# Nanobody edits against a Cochliobolus heterostrophus SCP domain-containing protein

Target, an SCP domain-containing protein from Cochliobolus heterostrophus (possibly a single domain of it): MEMKTLTHKRQLELNAMDTVTASKGVMIHKLNPGTFGQVLAPGDTTNFEHVFVGGWLCEKPETPGLDGVCQRESDGWDYRGQTGHAEILMSKDFSEIGCAHSTGIWCCDLA

Starting binder, a 112-residue nanobody (VHH): EVQLVESGGGLVQAGGSLRLSCVASGIGSNMFLSAWYRQPPGNERDWVATIIVIFLFYADSVKGRFTVSRDNAKNTLYLQMNSLEPEDTATYYCWDFNNEIWGQGTLVTVSS

The two are predicted to dock like this:
């Protein structure tokens, strides 16, 4: 099983914060300079890890290494046939991440 | 009831290495969503590293020196600490995001 390391970058965190504050509670993408991938999902400040897994990764529950976590973590999520969030997070093109939350929305920017 | 027990702490010279373990027990316990934190003497608890399933995240201060890993068969979270510095002196705690519980901690002292 291959593990993926994502390195925190402050500029990506600031870009993510700008996106969620500019959206005012609506999930609207905004790719500021330095951001090449972006994922958004609803959630509160106490559930980021579950948003990361259930909201994004579990769009592709067949991904090696998830080991059935999506049986629980997918509960309450509606992917509407999309896989783009999981694809962005898994992409070998990205090694850096910064995340922020505002007004019920989590955003992570990747580069 | 889920319980976390850290071990592997001790006294080590600067530049040395230690491997910490955190064993989870109890029905339904696992370390798929888990983290290491540390509390230096007289200071607040600081984040060190996180596992979210197949993703690894590290605080800037430990990147390249520390490696977090998980052994699912042993229900154990590890922290391999290399190139230790006196600033790494702290009580190290593991955290389980699913059950929202802490371990009791294991003390690491890095001497100069």
């Amino acid at each position: 099983m291959e593990m993926k390391t994502l390195t925190h970058k402050r500029q990506l965190e600031l870009n993510a914060m700008d996106t969620v504050t500019a959206s005012k509670g609506v999930m609207i993408h905004k790719l500021n300079p330095g951001t090449f991938g972006q994922v958004l999902a609803p959630g509160d400040t106490t559930n980021f890890e579950h948003v990361f897994v259930g909201g994004w990764l579990c769009e592709k529950p067949e991904t090696p290494g998830l080991d059935g976590v999506c049986q629980r973590e997918s509960d309450g999520w509606d992917y509407r046939g999309q896989t783009g969030h999981a694809e962005i997070l898994m992409s070998k093109d990205f090694s850096e991440i910064g995340c922020a939350h505002s007004t019920g929305i989590w955003c992570c920017d990747l580069a | 009831e889920v319980q976390l027990v850290e071990s592997g702490g001790g006294l080590v010279q600067a530049g040395g290495s230690l491997r910490l373990s955190c064993v989870a027990s109890g029905i339904g316990s696992n370390m798929f969503l888990s983290a290491w934190y540390r509390q230096p003497p007289g200071n607040e608890r600081d984040w060190v590293a996180t596992i979210i399933v197949i993703f690894l995240f590290y605080a800037d201060s430990v990147k390249g020196r520390f490696t977090v890993s998980r052994d699912n068969a042993k229900n154990t979270l590890y922290l391999q600490m290399n190139s230790l510095e006196p600033e790494d002196t702290a009580t190290y705690y593991c955290w389980d995001f699913n059950n929202e519980i802490w371990g009791q901690g294991t003390l690491v002292t890095v001497s100069s």

The site took in the target's N-terminal strand (Lys4 to His8), a helical face including Glu49, Phe52 and Val53, and the loop from Thr63 to Asp67. The nanobody met it mainly through CDR2, which paired with the strand through backbone hydrogen bonds. Residues were numbered sequentially along each chain, with no antibody numbering scheme.

All structures and effects on binding were computational predictions, with nothing measured. Each mutant was built on the best design so far, called the parent, and replaced it only if predicted to bind better.

## F97T

The binder's Phe97, in CDR3, rested against target Glu49. The F97T mutant was predicted to be less able to bind than the parent. Threonine still touched Glu49, but its small, polar side chain probably covered the glutamate's carbon stem less well.

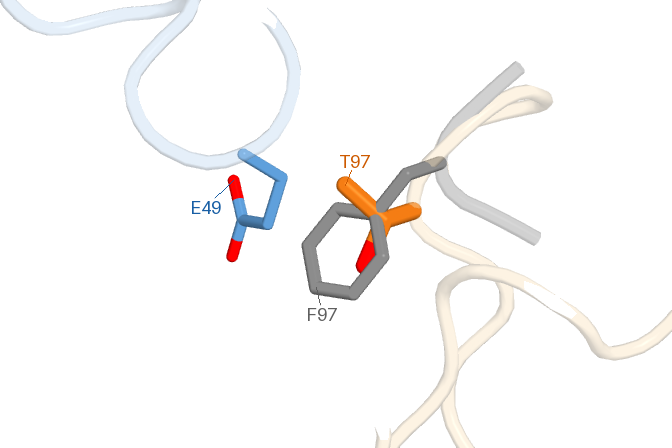
F97T beside target Glu49, with the old side chain gray, the new one orange and target residues blue, as in all close-ups. Throughout, dashed lines are the polar contacts of just the one model drawn; the text goes by what most predictions agree on, which may be fewer bonds.

## V53W

The binder's Val53, in CDR2, lay against the target's Val53 and Leu66. Against the parent, V53W was computed to be far weaker. Tryptophan reached target Met1, Leu57, Thr63, Gly65, Leu66 and Met90 and hydrogen-bonded to the Gly65 backbone. However, binder Phe32 lost target Asp67 and binder Ile54 lost Gly65, suggesting that the bulky ring displaced its neighbors.

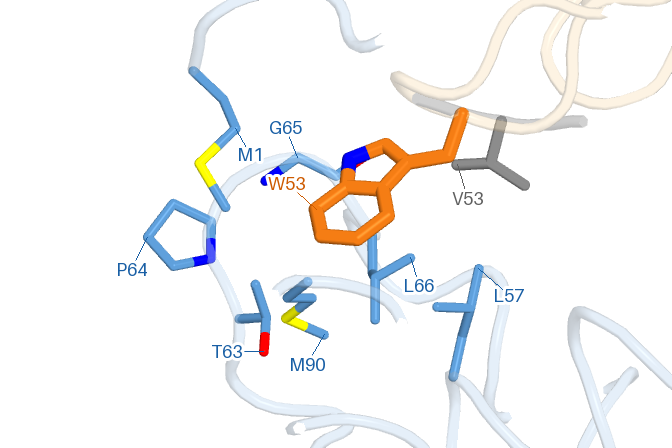
V53W with target Met1, Leu57, Met90 and the Thr63 to Leu66 stretch.

## L56G

The binder's Leu56, in CDR2, touched target Met3 and Thr5 while its backbone bonded to Lys4 and Leu6. Checked in silico, L56G looked like a downgrade. Only the backbone bond to Lys4 survived. Glycine has no side chain to pack and makes a strand more flexible, which probably loosened the pairing.

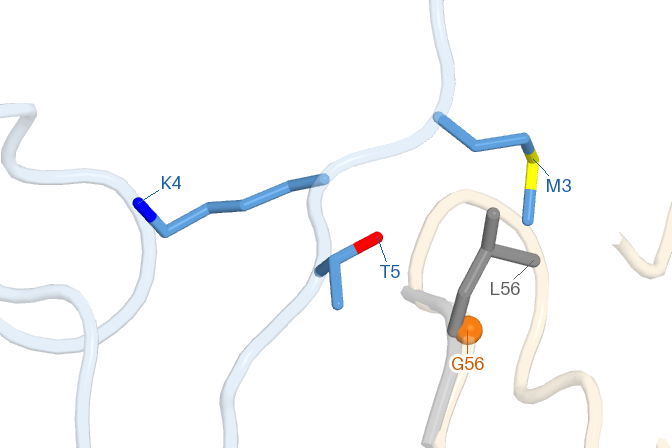
L56G with target Met3, Lys4 and Thr5.

## F32Y

The binder's Phe32, in CDR1, sat against target Asp67 and Val69. The predicted effect of F32Y on binding was favorable. Tyrosine kept those contacts and added a hydrogen bond to Asp67. The likely benefit was a hydroxyl donor for the carboxylate at no cost in ring packing. This mutant became the parent.

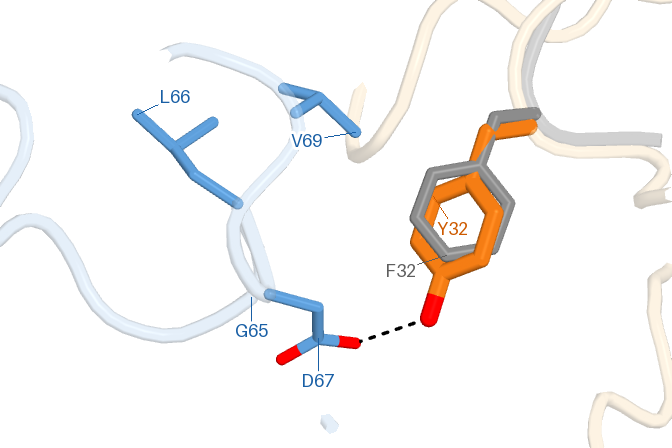
F32Y with target Gly65, Leu66, Asp67 and Val69.

## L56I

This edit replaced the binder's Leu56, which lay over target Met3 and Thr5, with its isomer. L56I was expected to leave the nanobody less able to bind. Isoleucine kept Met3 and the backbone bonds but lost Thr5, while binder Phe57 picked up target Ile97. Branching closer to the backbone may have fitted this surface less well.

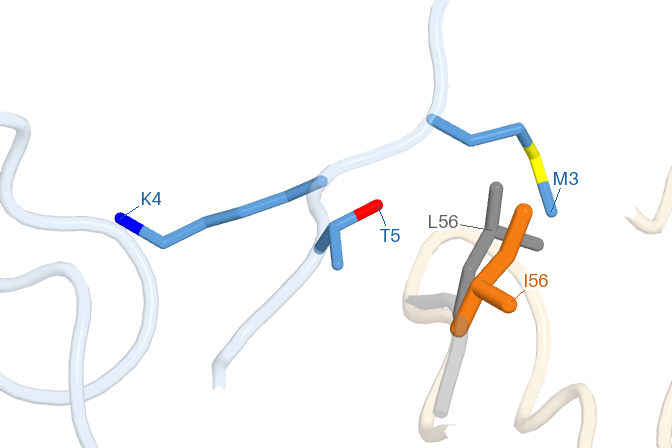
L56I beside target Met3, Lys4 and Thr5.

## L56Q

Here the binder's Leu56, next to target Met3 and Thr5, became a polar glutamine. Compared with the parent, L56Q was modelled as weaker. Glutamine held Met3 and the strand pairing, and traded packing on Thr5 for a hydrogen bond to it. That bond apparently did not make up for leucine's nonpolar surface.

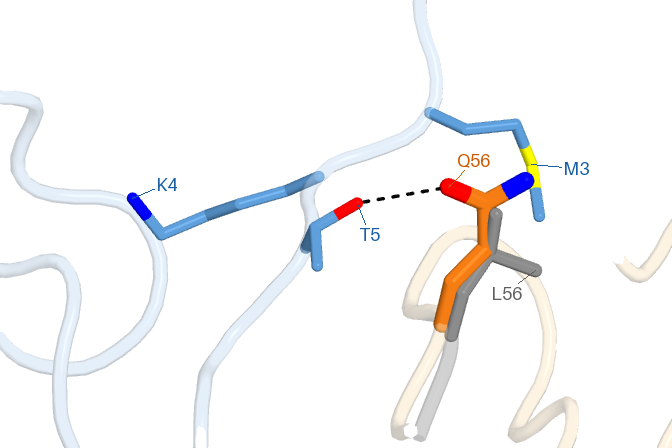
L56Q with target residues Met3 to Thr5.

## L56W

Tryptophan took the place of the binder's Leu56 and its contacts with target Met3 and Thr5. In silico, L56W looked like a large downgrade. The backbone bonds stayed, but the side chain packed only on Met3. The ring may have been too big for the spot, though the contacts did not explain the size of the drop.

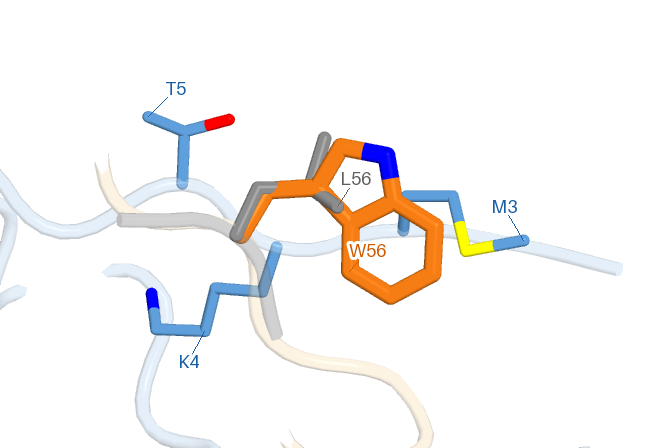
L56W next to target Met3, Lys4 and Thr5.

## L33I/I51L

The binder's Leu33, in CDR1, met target Glu49, His50 and Val53, while its Ile51, in CDR2, only grazed target Met3. The computed effect of L33I/I51L was strongly unfavorable. Leu51 settled against Met3, but Ile33 made no lasting contact with the target. Losing hold of the helix was a plausible cause, although neither edit was tested alone.

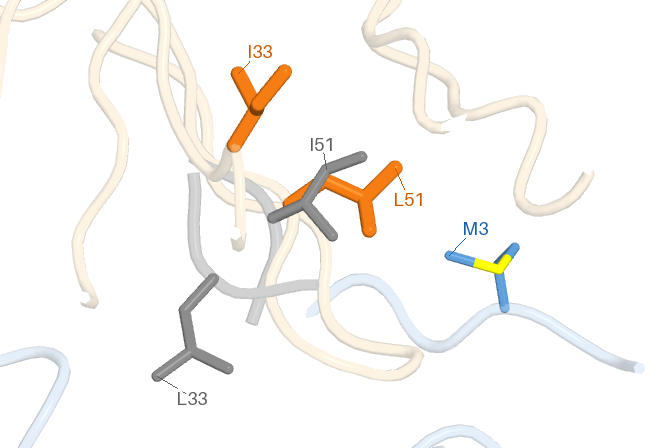
L33I/I51L with target Met3, the old binder laid onto the new pose.

## L56V

This edit shortened the binder's Leu56, the residue over target Met3 and Thr5. The L56V mutant was predicted to bind less well. Valine kept Met3 but lost Thr5 and the backbone bond to Leu6, and binder Ile54 slipped off target Met1. Every replacement tried here lost packing on Thr5, with or without intact pairing, which suggested that leucine's particular shape suited the position.

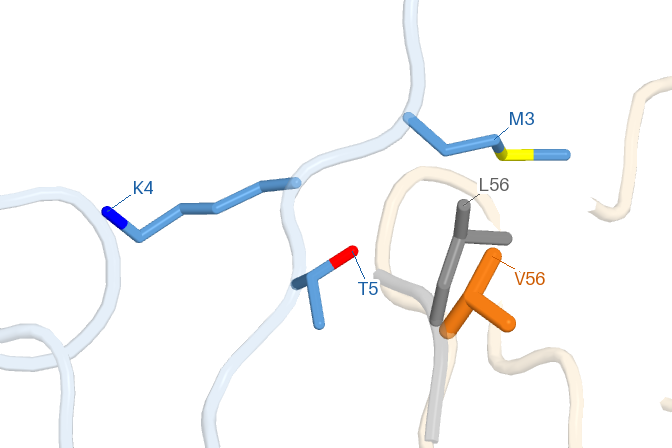
L56V alongside target Met3, Lys4 and Thr5.

## L33Y

The binder's Leu33 faced Glu49, His50 and Val53 on the target helix. Relative to the parent, L33Y was predicted to be stronger. Tyrosine kept Glu49 and Val53 and reached far enough to hydrogen-bond with Glu73, the likeliest source of the gain.

Contacts also shifted elsewhere. Binder Trp47 gained target His8 and binder Ile54 gained Leu66, while binder Tyr32, Ile52 and Leu56 lost target Val69, Phe52 and Thr5, respectively. The Thr5 contact alone therefore seemed unlikely to account for the preference for Leu56. The new parent carried F32Y/L33Y.

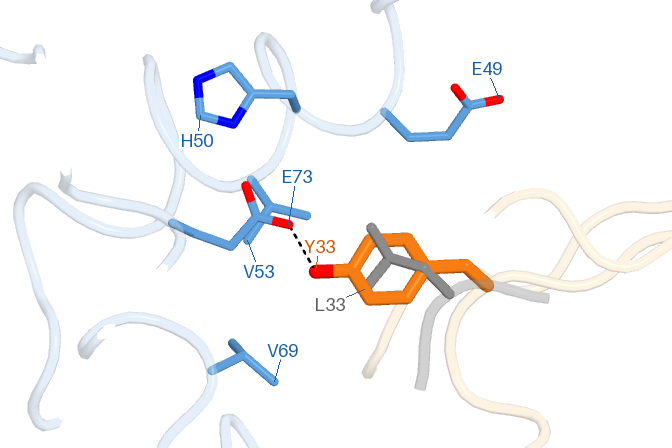
L33Y with target Glu49, His50, Val53, Val69 and Glu73.

## I54F

The binder's Ile54, in CDR2, touched target Gly65, Leu66 and Met90 and made a backbone bond to Lys4. Checked computationally, I54F looked like a downgrade. Phenylalanine retained all of this and added packing on Met1, Met3, Lys4 and Thr63. The wider contact gave no clear explanation for the result.

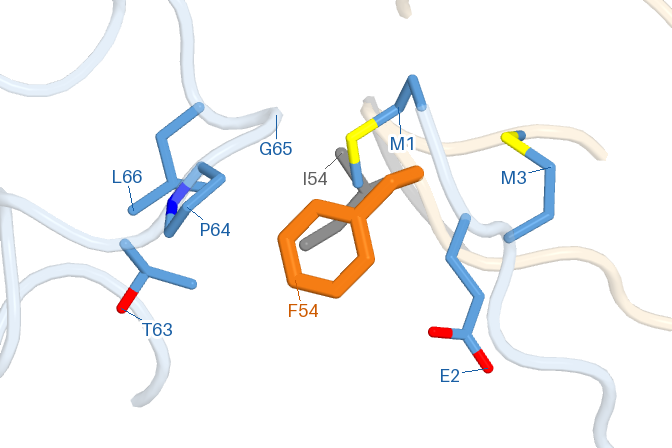
I54F between target Met1 to Met3 and Thr63 to Leu66.

## I51M

In this parent, the binder's Ile51 rested on target Met3. The predicted effect of I51M was essentially null. Methionine made the same contact, so a flexible nonpolar chain appeared to serve as well as a branched one. The parent kept Ile51.

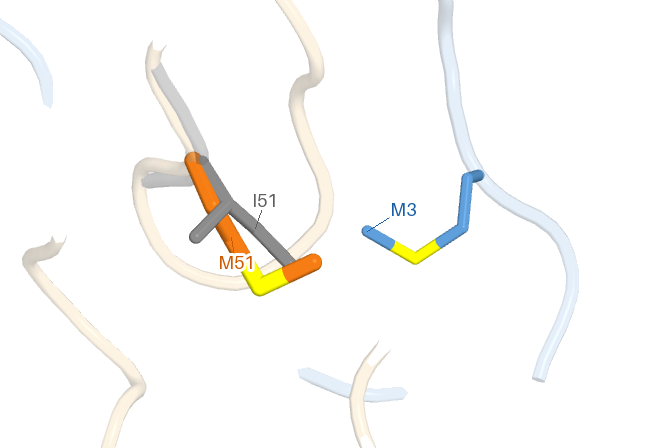
I51M beside target Met3.

## Y33F

The binder's Tyr33 lay on target Glu49 and Val53 and hydrogen-bonded to Glu73. Y33F was expected to leave the nanobody less able to bind. The ring kept its packing, but the bond to Glu73 was gone. Because only the hydroxyl had been removed, this supported the inference that the bond contributed to tyrosine's advantage.

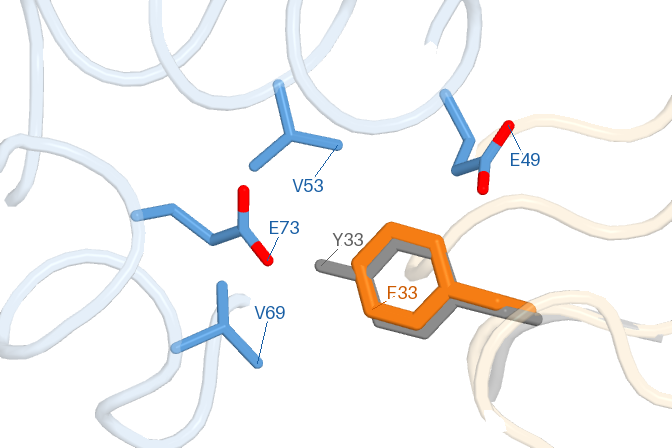
Y33F with target Glu49, Val53, Val69 and Glu73.

## I52F

The binder's Ile52, in CDR2, touched target Glu49. Against the parent, I52F was computed to be much weaker. The new ring added the target's Phe48 and Phe52, but the far end of the strand suffered. Binder Trp47 lost target His8, binder Tyr58 lost its backbone bond to His8, and binder Asp60 lost its salt bridge to target Lys9. The extra bulk probably levered that edge of the interface apart.

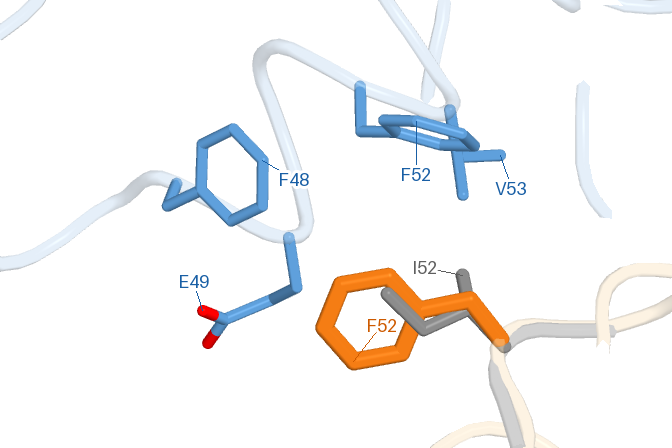
I52F with the target's Phe48, Glu49, Phe52 and Val53.

## F57M

The binder's Phe57, in CDR2, contacted the target's Leu6, Phe52 and Ile97. In silico, F57M looked like a wash. Methionine touched only target Phe52, suggesting that the ring's other contacts added little overall. The parent was unchanged.

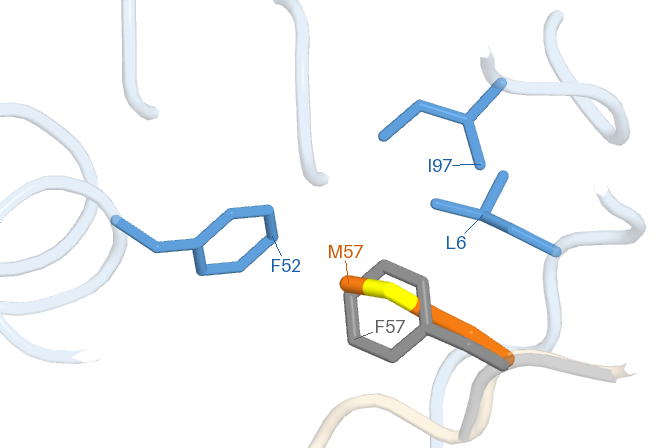
F57M with the target's Leu6, Phe52 and Ile97.

## F97L

The binder's Phe97 still lay against target Glu49. The modelled effect of F97L was neutral, and the edit was not kept. Leucine maintained that contact, although binder Ile51 lost target Met3. Taken with F97T, this suggested that the position needed a fairly large nonpolar side chain, aromatic or not.

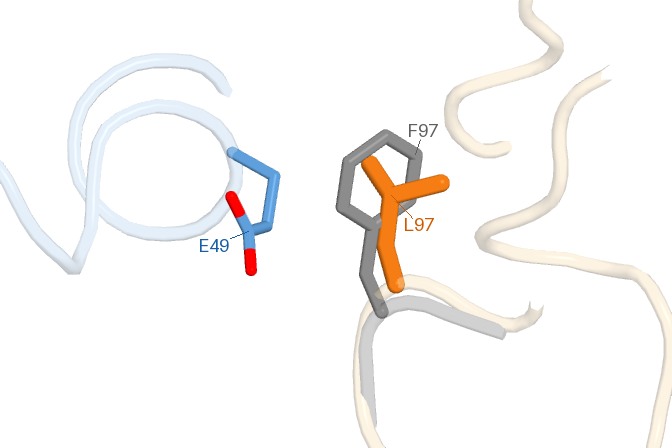
F97L beside target Glu49.

## Y33L/F55S

The binder's Tyr33 touched target Glu49 and Val53 and bonded to Glu73. Its Phe55, in CDR2, sat among the target's Lys4, Leu6, Phe52, Leu57, Leu89 and Met90. The Y33L/F55S mutant was predicted to be far less able to bind, and no reliable bound arrangement emerged from which to read contacts.

The previous parent, which had Leu33 and a defined interface, differed from this mutant only at position 55. That pointed to F55S as the main cause, probably because a small, polar serine could not fill the hydrophobic pocket.

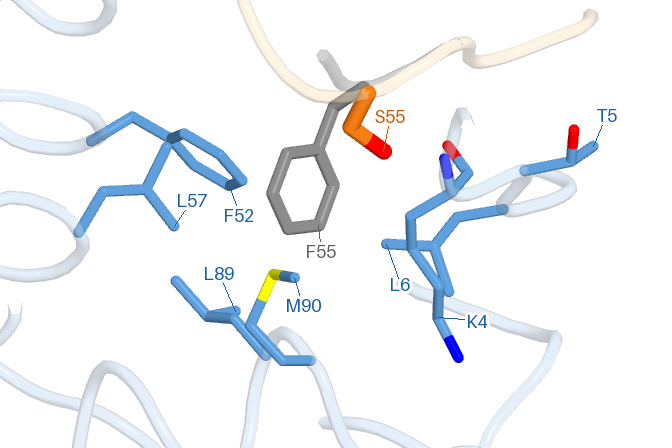
F55S with the target's Lys4 to Leu6, Phe52, Leu57, Leu89 and Met90, the mutant laid onto the earlier design's pose.

## I54L

The binder's Ile54 lay against target Gly65, Leu66 and Met90, with its backbone bonded to Lys4. I54L was predicted to be about equivalent to the parent. Leucine lost only Gly65, and its similar size and hydrophobicity probably preserved what mattered. The edit was not carried forward.

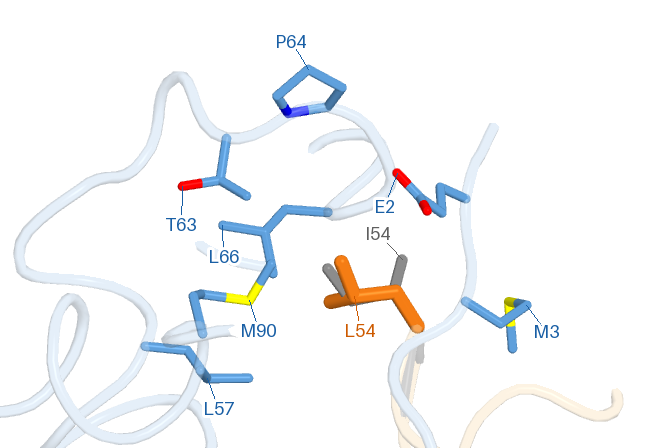
I54L with target Glu2, Met3, Leu57, Thr63, Pro64, Leu66 and Met90.

## I54F/F57I

This mutant changed the binder's Ile54, on target Gly65, Leu66 and Met90, together with its Phe57, on the target's Leu6, Phe52 and Ile97. Checked in silico, I54F/F57I looked like an upgrade, and both edits were kept. Binder Phe54 again extended to target Met1, Met3, Lys4 and Thr63. Binder Ile57 touched only Leu6, and binder Ile52 regained target Phe52.

Since I54F alone had been predicted to weaken binding, F57I helped when Phe54 was present. A smaller residue at 57 may have let CDR2 settle around the new ring. F57I was never tested alone, so it remained unclear whether Phe54 contributed to the gain.

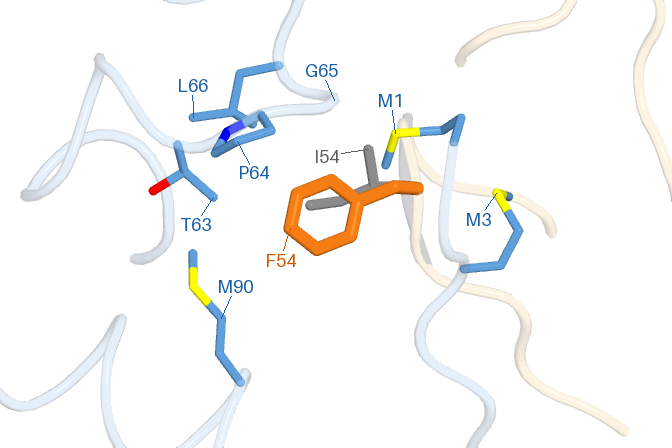
I54F with target Met1, Met3, Thr63 to Leu66 and Met90.

## Final design

The best design overall carried F32Y/L33Y/I54F/F57I. It was predicted to bind far better than the starting nanobody, with a confidently modelled interface.

Final sequence: EVQLVESGGGLVQAGGSLRLSCVASGIGSNMYYSAWYRQPPGNERDWVATIIVFFLIYADSVKGRFTVSRDNAKNTLYLQMNSLEPEDTATYYCWDFNNEIWGQGTLVTVSS

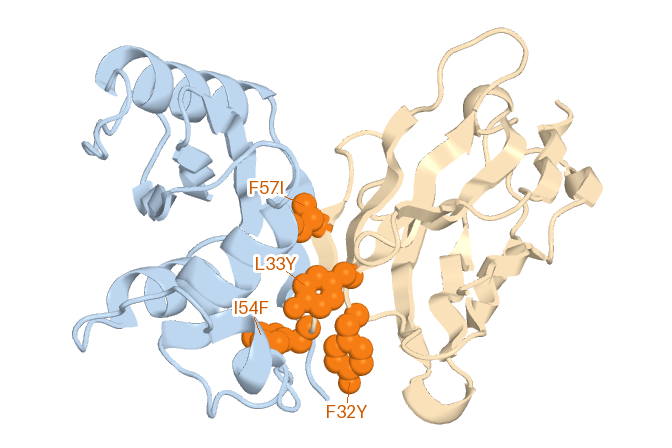
The whole final complex, with the target pale blue, the binder pale orange and side chains that differ from the start as orange spheres.

## What the predictions favored

The predictions favored a CDR2 strand paired with the target's N-terminal strand, through backbone bonds from binder positions 54, 56 and 58 to target Lys4, Leu6 and His8. Binder Phe55 appeared to anchor it in the pocket formed by the target's Leu6, Phe52, Leu57, Leu89 and Met90. Leucine was preferred to everything else tried at binder position 56. In CDR1, tyrosines were favored at 32 and 33, where they combined ring packing with hydrogen bonds to target Asp67 and Glu73.

Other binder positions were more forgiving in the models. Position 51 accepted isoleucine or methionine, and position 97 phenylalanine or leucine. Positions 54 and 57 were best judged together: isoleucine or leucine suited 54 while 57 was phenylalanine, and the best pairing was Phe54 with Ile57.

The predictions argued against phenylalanine at binder position 52, tryptophan at 53 or 56, a small polar residue at 55 or 97, and removal of the Tyr33 hydroxyl. Added contacts were a poor guide by themselves, since the large rings at 52 and 53 touched more of the target while their neighbors lost hold.